User: The target is a HutD-family protein from Bacteroidales, possibly a single domain of it: MKIIRQEDYPTNAWAGGITREVFIYPESSSLAARNFDVRISSAVIDSTESRFSDFSGYTRYIMPLEGDIRLFIANREIRLKKAHPYKFSGSIPVCSANTPGAIDFNVIARDGTEVEVHIAADGDAFNTDRPAIVFALDNIEVNHTPLRRYDTALLSAPFHLSGGKAAIIRR

The starting binder is a nanobody, numbered sequentially along the chain: QVQLVESGGGLVQPRGSLRLSCAASGFTDSIIKMSWYRQAPGKEREMVSTIYRRVYFTNYSDSVKGRFTISRDNAKNTVYLHMNSLKPEDTAVYYCNAKTRSGNPWGQGTQVTVSS

A model of the two together, with the target as the first chain:
């Protein structure tokens, strides 16, 4: 099991905030090259409005971690809910509005990649050797190893979760 | 509203150290990030360092990397600038700034003078 502390995420500052790269696969891939199969990120959004980049060929999931975030898709307003990943195509036009300082969580996966995005709770156990990314939503333990809120565990073995919630991404 | 009060400035010899403090009060839960800026006489105010409140991210200007460290005490709503290996070029008024949900308040500043 590999632990990544939130202070160690590669972080890009942009005009409207910062984005932390939680995970990218393959390891040699990058956002800029658009050659990744899976990318997980979390942004702190200083601005109040944004237009999403085109990610044709990808499927996206988004949820708020802090603050309020609304999406505008085809003239519909979607109010995102904490601990409820919202799935959408990377090819559709999306605008957003948020309270200043909102924090989001994003998963972007190439179409056809068999990812699972799940919110796990205290006491949940996972009996699989599929690669799993465990992103702590609270201060938790994974197989009795402590993770602070927003830390990540990478593992390919059975695990159990205690103390709170986590986002689980399996590929 | 958020109010900011800086302290810890003074006269120090080259290669010396100082710790600046910026105490925040009021609606401190609205703070997104806090920054140190400085302004030398006849120069524009420039960013020195930034720290985010709710995630771990710090940033430094190139001129202070490796010499200055920004830190935060959440219980005291206070941000610190630990300045080491001070140079005459670091002489300036140092200002605290916050980005909040409703504004960008500034402190009144604290003078740092590096001279023999």
């Amino acid at each position: 099991m590999k632990i990544i502390r939130q202070e160690d995420y590669p972080t890009n500052a942009w005009a409207g905030g910062i984005t932390r790269e939680v995970f990218i696969y393959p390891e040699s891939s990058s956002l800029a090259a658009r050659n990744f199969d899976v990318r997980i990120s979390s942004a702190v959004i200083d601005s109040t409005e944004s237009r999403f980049s085109d990610f044709s060929g990808y499927t996206r999931y988004i949820m708020p971690l802090e603050g309020d975030i609304r999406l505008f898709i085809a003239n519909r307003e979607i109010r995102l809910k904490k601990a409820h990943p919202y799935k959408f195509s990377g090819s559709i036009p999306v605008c957003s509005a948020n309270t200043p300082g909102a924090i989001d969580f994003n998963v972007i996966a190439r179409d056809g990649t068999e990812v699972e995005v799940h919110i796990a709770a205290d006491g949940d156990a996972f009996n699989t050797d599929r690669p799993a990314i465990v992103f702590a939503l609270d201060n938790i333990e994974v197989n009795h190893t402590p993770l602070r809120r927003y830390d990540t565990a990478l593992l390919s073995a059975p695990f159990h979760l205690s103390g709170g919630k986590a986002a689980i991404i399996r590929r | 509203q958020v109010q900011l009060v800086e302290s810890g400035g003074g006269l120090v010899q080259p290669r010396g150290s100082l710790r600046l403090s910026c105490a925040a009060s009021g609606f401190t839960d609205s703070i997104i990030k806090m920054s140190w800026y400085r302004q030398a006489p006849g120069k524009e105010r420039e960013m020195v360092s930034t720290i985010y409140r709710r995630v771990y991210f710090t940033n430094y200007s190139d001129s202070v990397k490796g010499r200055f460290t920004i830190s935060r005490d959440n219980a005291k709503n206070t941000v610190y600038l630990h300045m080491n290996s001070l140079k005459p070029e670091d002489t300036a008024v140092y200002y605290c700034n916050a980005k909040t949900r409703s504004g960008n308040p500034w402190g009144q500043g604290t003078q740092v003078t590096v001279s023999s």

Reply: All the structures and binding effects discussed here are predicted by computation, not measured in a laboratory.

User: The first trial puts phenylalanine in place of the binder's Lys99, in CDR3. What happens?

Reply: Predicted affinity is about the same, so the starting design remains the parent. Lysine only grazes the target's Asp46, whereas the ring rests against it, and the binder's Phe57 picks up the target's Ala13. The added contact brings no clear benefit.

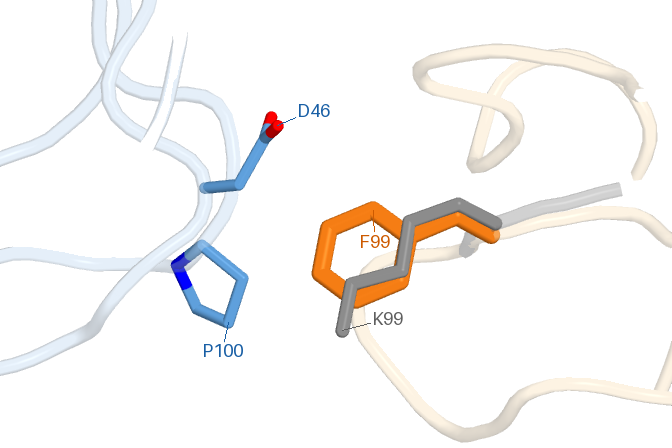
Phenylalanine in place of Lys99 near the target's Asp46 and Pro100, with the old side chain gray, the new one orange and target residues blue. Only one of the repeated predictions is pictured each time, with dashes for its possible hydrogen bonds; the text follows the consensus of the predictions, so the two can differ.

User: What about tyrosine in place of Phe57 and arginine in place of Thr58, both in CDR2?

Reply: This design ranks better and becomes the parent. Tyrosine adds a hydroxyl but lies against the same target strand residues as phenylalanine, Thr11 and Ile18. Position 58 has no stable target contact before or after. The contacts don't explain the gain, and neither mutation can be credited alone.

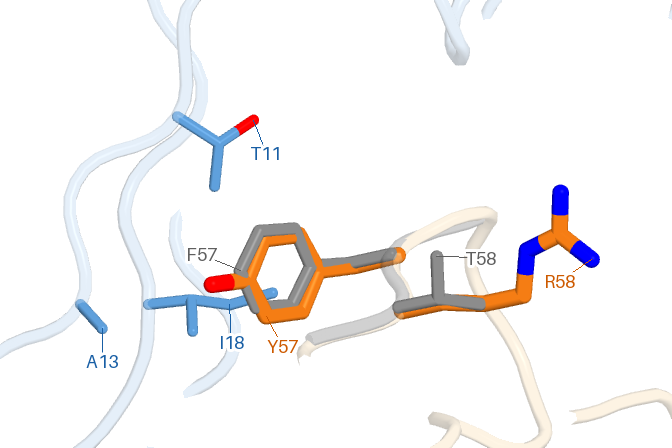
Tyrosine in place of Phe57 and arginine in place of Thr58, with the target's Thr11, Ala13 and Ile18.

User: And arginine in place of Ile32 in CDR1, with phenylalanine in place of Arg101 in CDR3?

Reply: The variant is far less likely to bind, by the model, which finds no reliable placement for it. In the parent, Ile32 sits against the target's Pro100 and Gly101, while Arg101 just brushes that proline. A long, charged arginine may fit poorly at 32, but the phenylalanine could also be responsible.

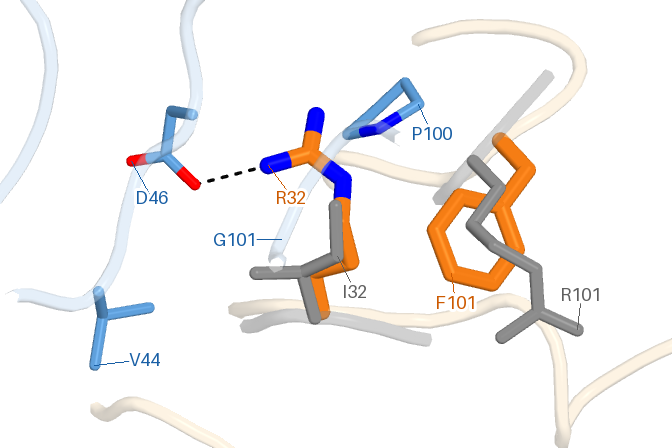
Arginine in place of Ile32 and phenylalanine in place of Arg101, near the target's Asp46, Pro100 and Gly101.

User: How does tryptophan in place of Tyr52, in CDR2, fare?

Reply: Predicted affinity falls sharply, and the binding arrangement becomes uncertain. Tyr52 lies against the target's Ile18, Val44 and Asp46 and hydrogen-bonds to that aspartate. Tryptophan is bulkier and lacks the hydroxyl, so it probably cannot reproduce this combination of fit and polar contact.

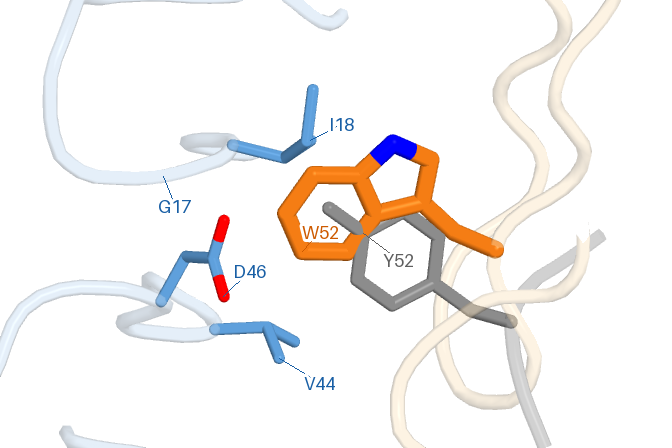
Tryptophan in place of Tyr52, with the target's Ile18, Val44 and Asp46.

User: Next door, what does phenylalanine in place of Arg53 do?

Reply: It is expected to make a stronger binder, and this becomes the parent. Neither side chain holds a contact with the target, so the interface offers no direct explanation. Removing the charge or altering the shape of CDR2 might help indirectly.

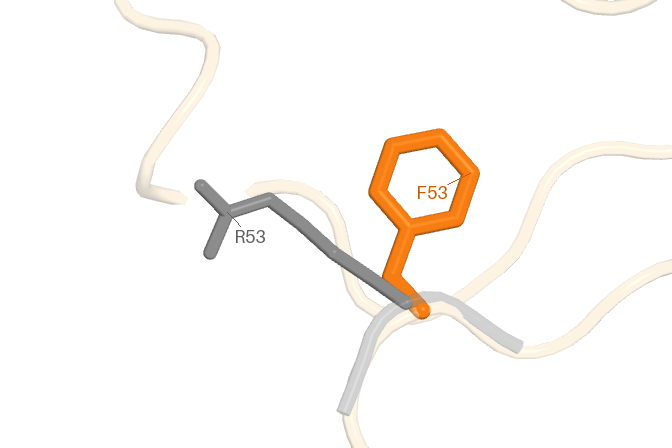
Phenylalanine in place of Arg53, with no target residue near enough to be drawn.

User: What about leucine in place of both Tyr52 and Tyr57?

Reply: That ranks far worse, with no trustworthy model of the complex. In the parent, both rings touch the target's Ile18, and Tyr52 supplies its hydrogen bond to Asp46. Leucine is hydrophobic but has neither a flat face nor a hydroxyl. Either replacement could account for the drop.

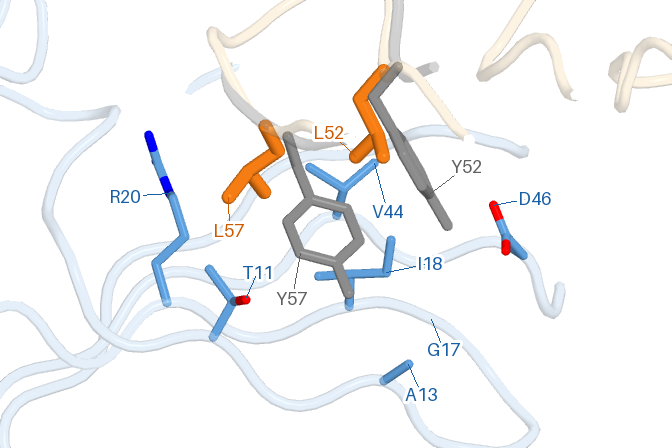
Leucine in place of Tyr52 and Tyr57, with the target's Thr11, Ile18, Val44 and Asp46.

User: Now take threonine in place of Ile32, isoleucine in place of Met34 and leucine in place of Lys99.

Reply: The combination is superior by the score, and all three mutations pass into the new parent. Leu99 nestles against the target's Asp46 and Pro100, where lysine scarcely reached the aspartate. The smaller Thr32 keeps the target's Gly101 but gives up Pro100, and position 34 stays out of steady contact. Leucine's packing is a plausible contributor, though this trial cannot separate the three.

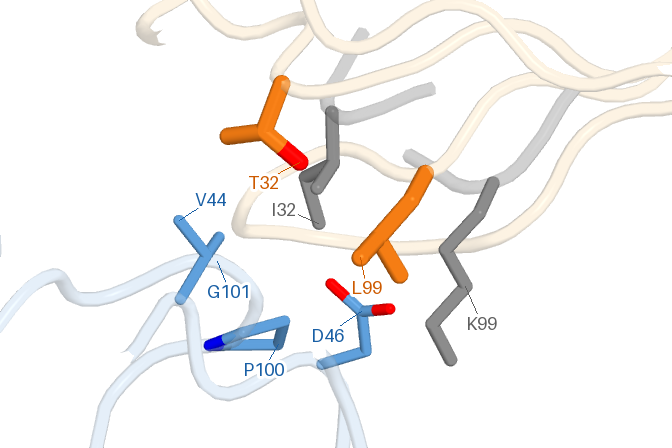
Threonine in place of Ile32 and leucine in place of Lys99, with the target's Asp46, Pro100 and Gly101.

User: How about tyrosine in place of Arg54 in CDR2 and tryptophan in place of Thr100 in CDR3?

Reply: A much weaker binder is expected, and its position on the target is unresolved. The parent's Arg54 forms a salt bridge with the target's Glu66, despite the like charge of the target's Arg149 nearby. Tyrosine cannot form that bridge. Tryptophan also adds bulk where threonine only skims the target's Pro100, so both may contribute.

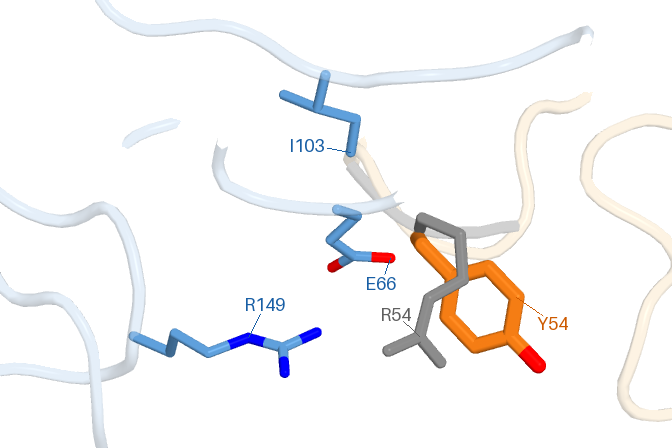
Tyrosine in place of Arg54, overlaid on the parent's pose, with the target's Glu66, Ile103 and Arg149.

User: And phenylalanine in place of Tyr52, with leucine in place of Val55?

Reply: Predicted affinity drops steeply, and no dependable pose emerges. Phenylalanine keeps the ring but lacks the hydroxyl that presumably bonds to the target's Asp46. Leucine lengthens a side chain that already fits against the target's Arg20, Val44 and Tyr150. Both changes are chemically modest, and their effects cannot be told apart here.

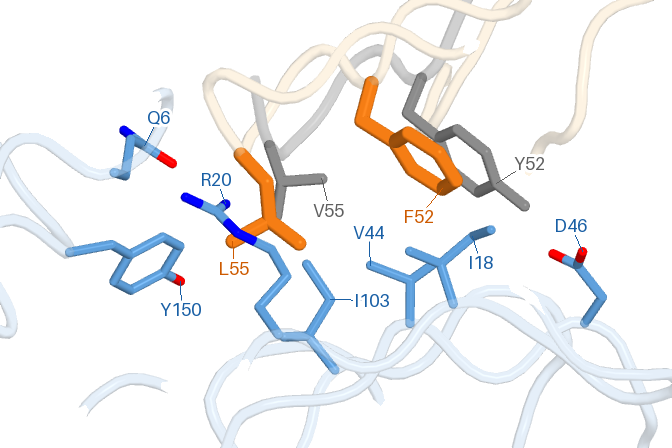
Phenylalanine in place of Tyr52 and leucine in place of Val55, with the target's Arg20, Val44, Asp46 and Tyr150.

User: What does glutamine in place of Val55 do by itself?

Reply: It ranks far worse. Glutamine keeps the target's Arg20 and Val44 but trades Tyr150 for Ile18. Elsewhere, the binder's Thr32 leaves Gly101, its Arg54 stops packing against Glu66, and its Tyr56 loses a backbone hydrogen bond to Gln6, although its Tyr57 gains Ala13. A longer, polar side chain seems to shift the whole interface, suggesting that this spot suits something compact and nonpolar.

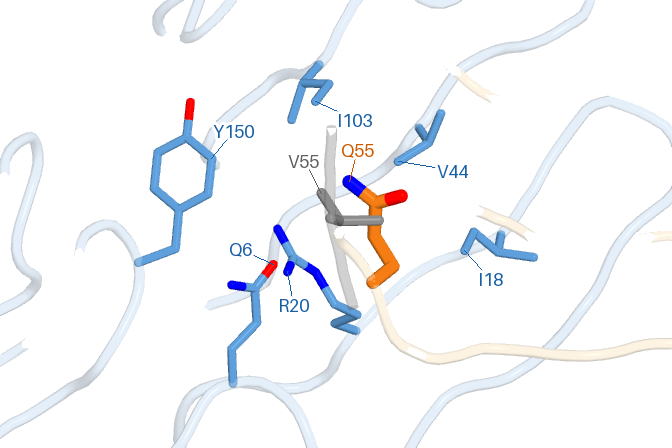
Glutamine in place of Val55, with the target's Ile18, Arg20, Val44 and Tyr150.

User: What about alanine in place of Tyr52?

Reply: By the model, this is much less likely to bind, and it cannot be placed with confidence. A methyl group can neither cover the target's Ile18 and Val44 as the ring does nor hydrogen-bond to Asp46. Since both alanine and tryptophan fare badly, the site appears to need tyrosine's particular shape and chemistry.

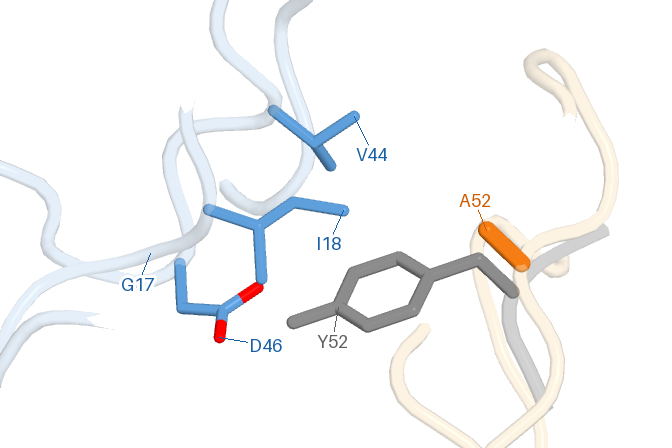
Alanine in place of Tyr52, with the target's Ile18, Val44 and Asp46.

User: Suppose lysine goes back in place of Leu99?

Reply: The result is inferior by the score, so leucine stays. Lysine touches the target's Asp46 and hydrogen-bonds to its backbone, but the contact with Pro100 disappears, and the binder's Tyr52 no longer packs against Asp46. This isolates a benefit of leucine in this parent. It may come from reaching the proline, a contact that the earlier phenylalanine also lacks.

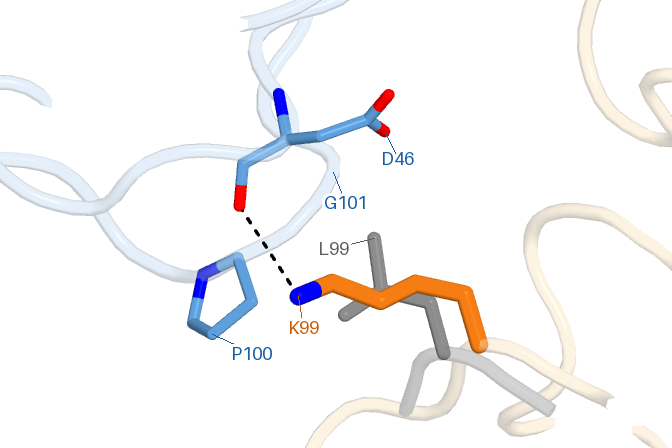
Lysine in place of Leu99, with the target's Asp46, Pro100 and Gly101.

User: How do tryptophan in place of Tyr52, lysine in place of Tyr56 and tyrosine in place of Leu99 do together?

Reply: They rank far worse, without a convincing bound structure. The parent's Tyr56 leans on Gln6 and Glu7 in a target helix, and Leu99 on the target's Asp46 and Pro100. Tryptophan at 52 is already very costly alone, so little can be learned about the other two mutations.

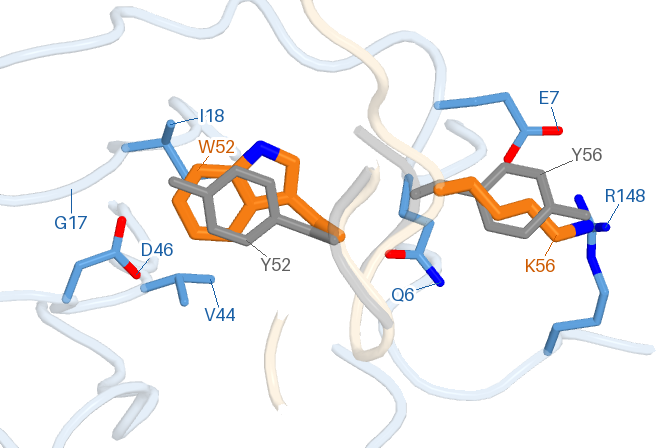
Tryptophan in place of Tyr52 and lysine in place of Tyr56, overlaid on the parent's pose, with the target's Gln6, Glu7, Ile18 and Asp46.

User: And lysine in place of Arg54, glycine in place of Tyr56 and phenylalanine in place of Tyr57?

Reply: Predicted affinity falls a long way. Lys54 preserves the salt bridge to the target's Glu66, and Phe57 still covers Thr11 and Ile18. Gly56, however, lets go of the target's Gln6 and Glu7, and the binder's Val55 loses Tyr150. Glycine, which removes the ring and can loosen the loop, is the likeliest cause, though it is not tested alone.

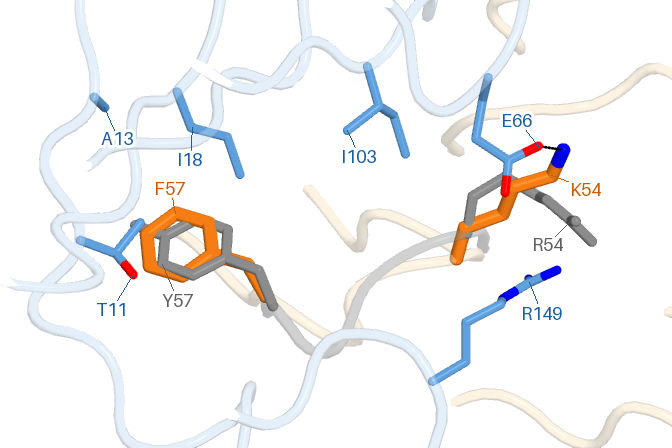
Lysine in place of Arg54 and phenylalanine in place of Tyr57, with the target's Thr11, Ile18, Glu66 and Arg149.

User: What happens with just lysine in place of Tyr57?

Reply: This is expected to be a far weaker binder, with no well-defined pose. Tyrosine lays a broad ring over the target's Thr11 and Ile18, as phenylalanine does. A flexible, charged chain is probably a poor match for that uncharged patch.

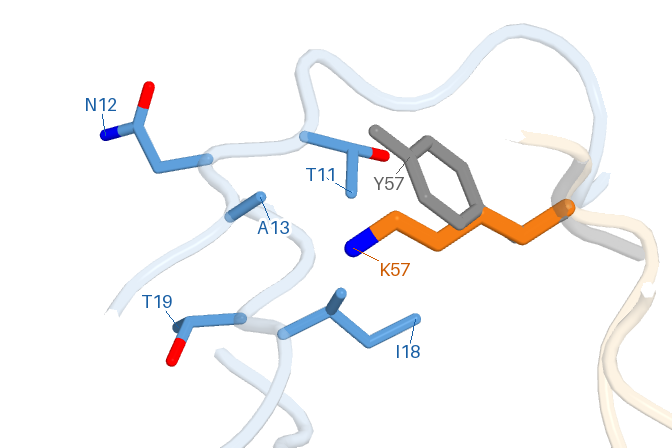
Lysine in place of Tyr57, overlaid on the parent's pose, with the target's Thr11, Ala13 and Ile18.

User: What about histidine in place of Arg54 and serine in place of Arg101?

Reply: The pair ranks worse. Shorter and mostly neutral, histidine loses the salt bridge to the target's Glu66 and only brushes Ile103 and Tyr150. Ser101 remains as marginal to the target's Pro100 as arginine is. The missing bridge is the more evident explanation, but serine's share is unknown.

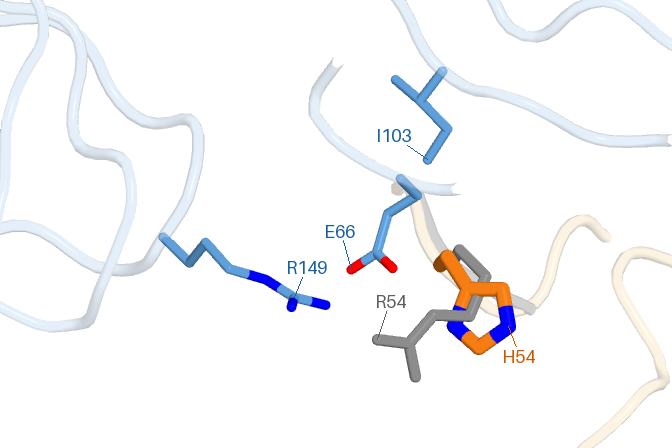
Histidine in place of Arg54, with the target's Glu66, Ile103 and Arg149.

User: And serine in place of Tyr56, alanine in place of Tyr57 and serine in place of Thr100?

Reply: The variant is less likely to bind, by the model. Ser56 retains contact with the target's Gln6 and Glu7, including the backbone hydrogen bond. Ala57 loses Thr11 and hardly reaches Ile18 and Arg20, Ser100 drops a faint contact with the target's Pro100, and the binder's Tyr52 stops packing against Asp46. Losing the ring at 57 may matter most, though the mutations are not separated.

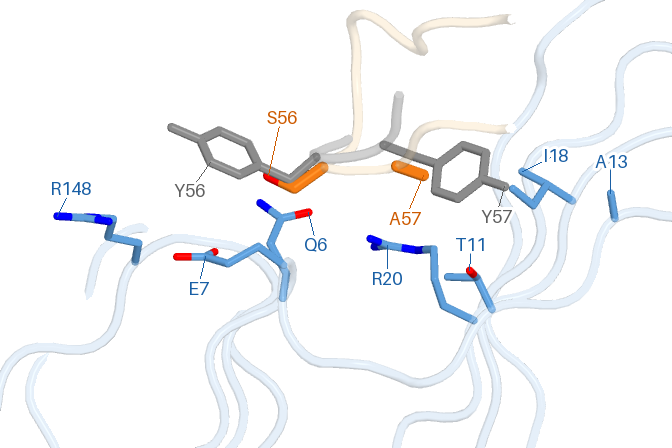
Serine in place of Tyr56 and alanine in place of Tyr57, with the target's Gln6, Glu7, Thr11, Ile18 and Arg20.

User: Which design is best overall?

Reply: The parent from the seventh trial, carrying Thr32, Ile34, Phe53, Tyr57, Arg58 and Leu99. It ranks far better than the start and has a confidently predicted interface.

Its sequence is: QVQLVESGGGLVQPRGSLRLSCAASGFTDSITKISWYRQAPGKEREMVSTIYFRVYYRNYSDSVKGRFTISRDNAKNTVYLHMNSLKPEDTAVYYCNALTRSGNPWGQGTQVTVSS

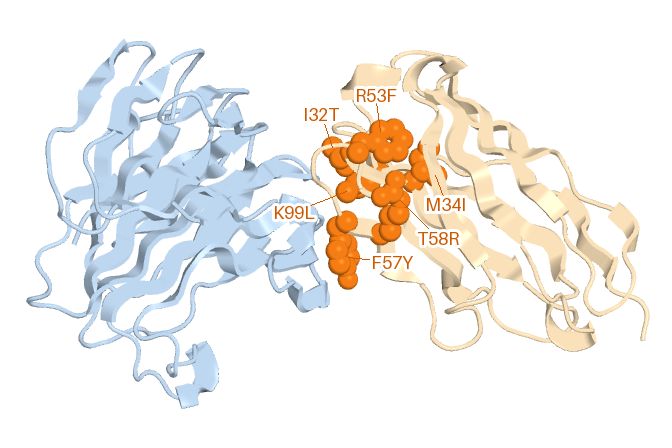
The final complex, with the target pale blue, the binder pale orange and side chains that differ from the start as orange spheres.

User: What does this target want from a binder?

Reply: The predictions favor an interface carried mainly by CDR2. The binder's Tyr52 covers the target's Ile18 and Val44 and hydrogen-bonds to Asp46. A compact, nonpolar Val55 fits against Arg20, Val44 and Tyr150, and an aromatic ring at 57 lies over Thr11 and Ile18. A long, positive side chain at 54 pairs with Glu66, while Tyr56 meets the helix at Gln6 and Glu7.

Around the target's Asp46, the favored design keeps a salt bridge from the binder's Lys33, which is never varied, and has leucine at 99 reaching on to Pro100. Its Thr32 touches the target's Gly101. Phenylalanine at 53 is also favored, despite making no steady contact.

The predictions argue against replacing Tyr52, against glutamine at 55, and against lysine at 57 or 99. With less certainty, since these changes come only in combinations, they also disfavor arginine at 32, glycine at 56 and losing the positive charge at 54.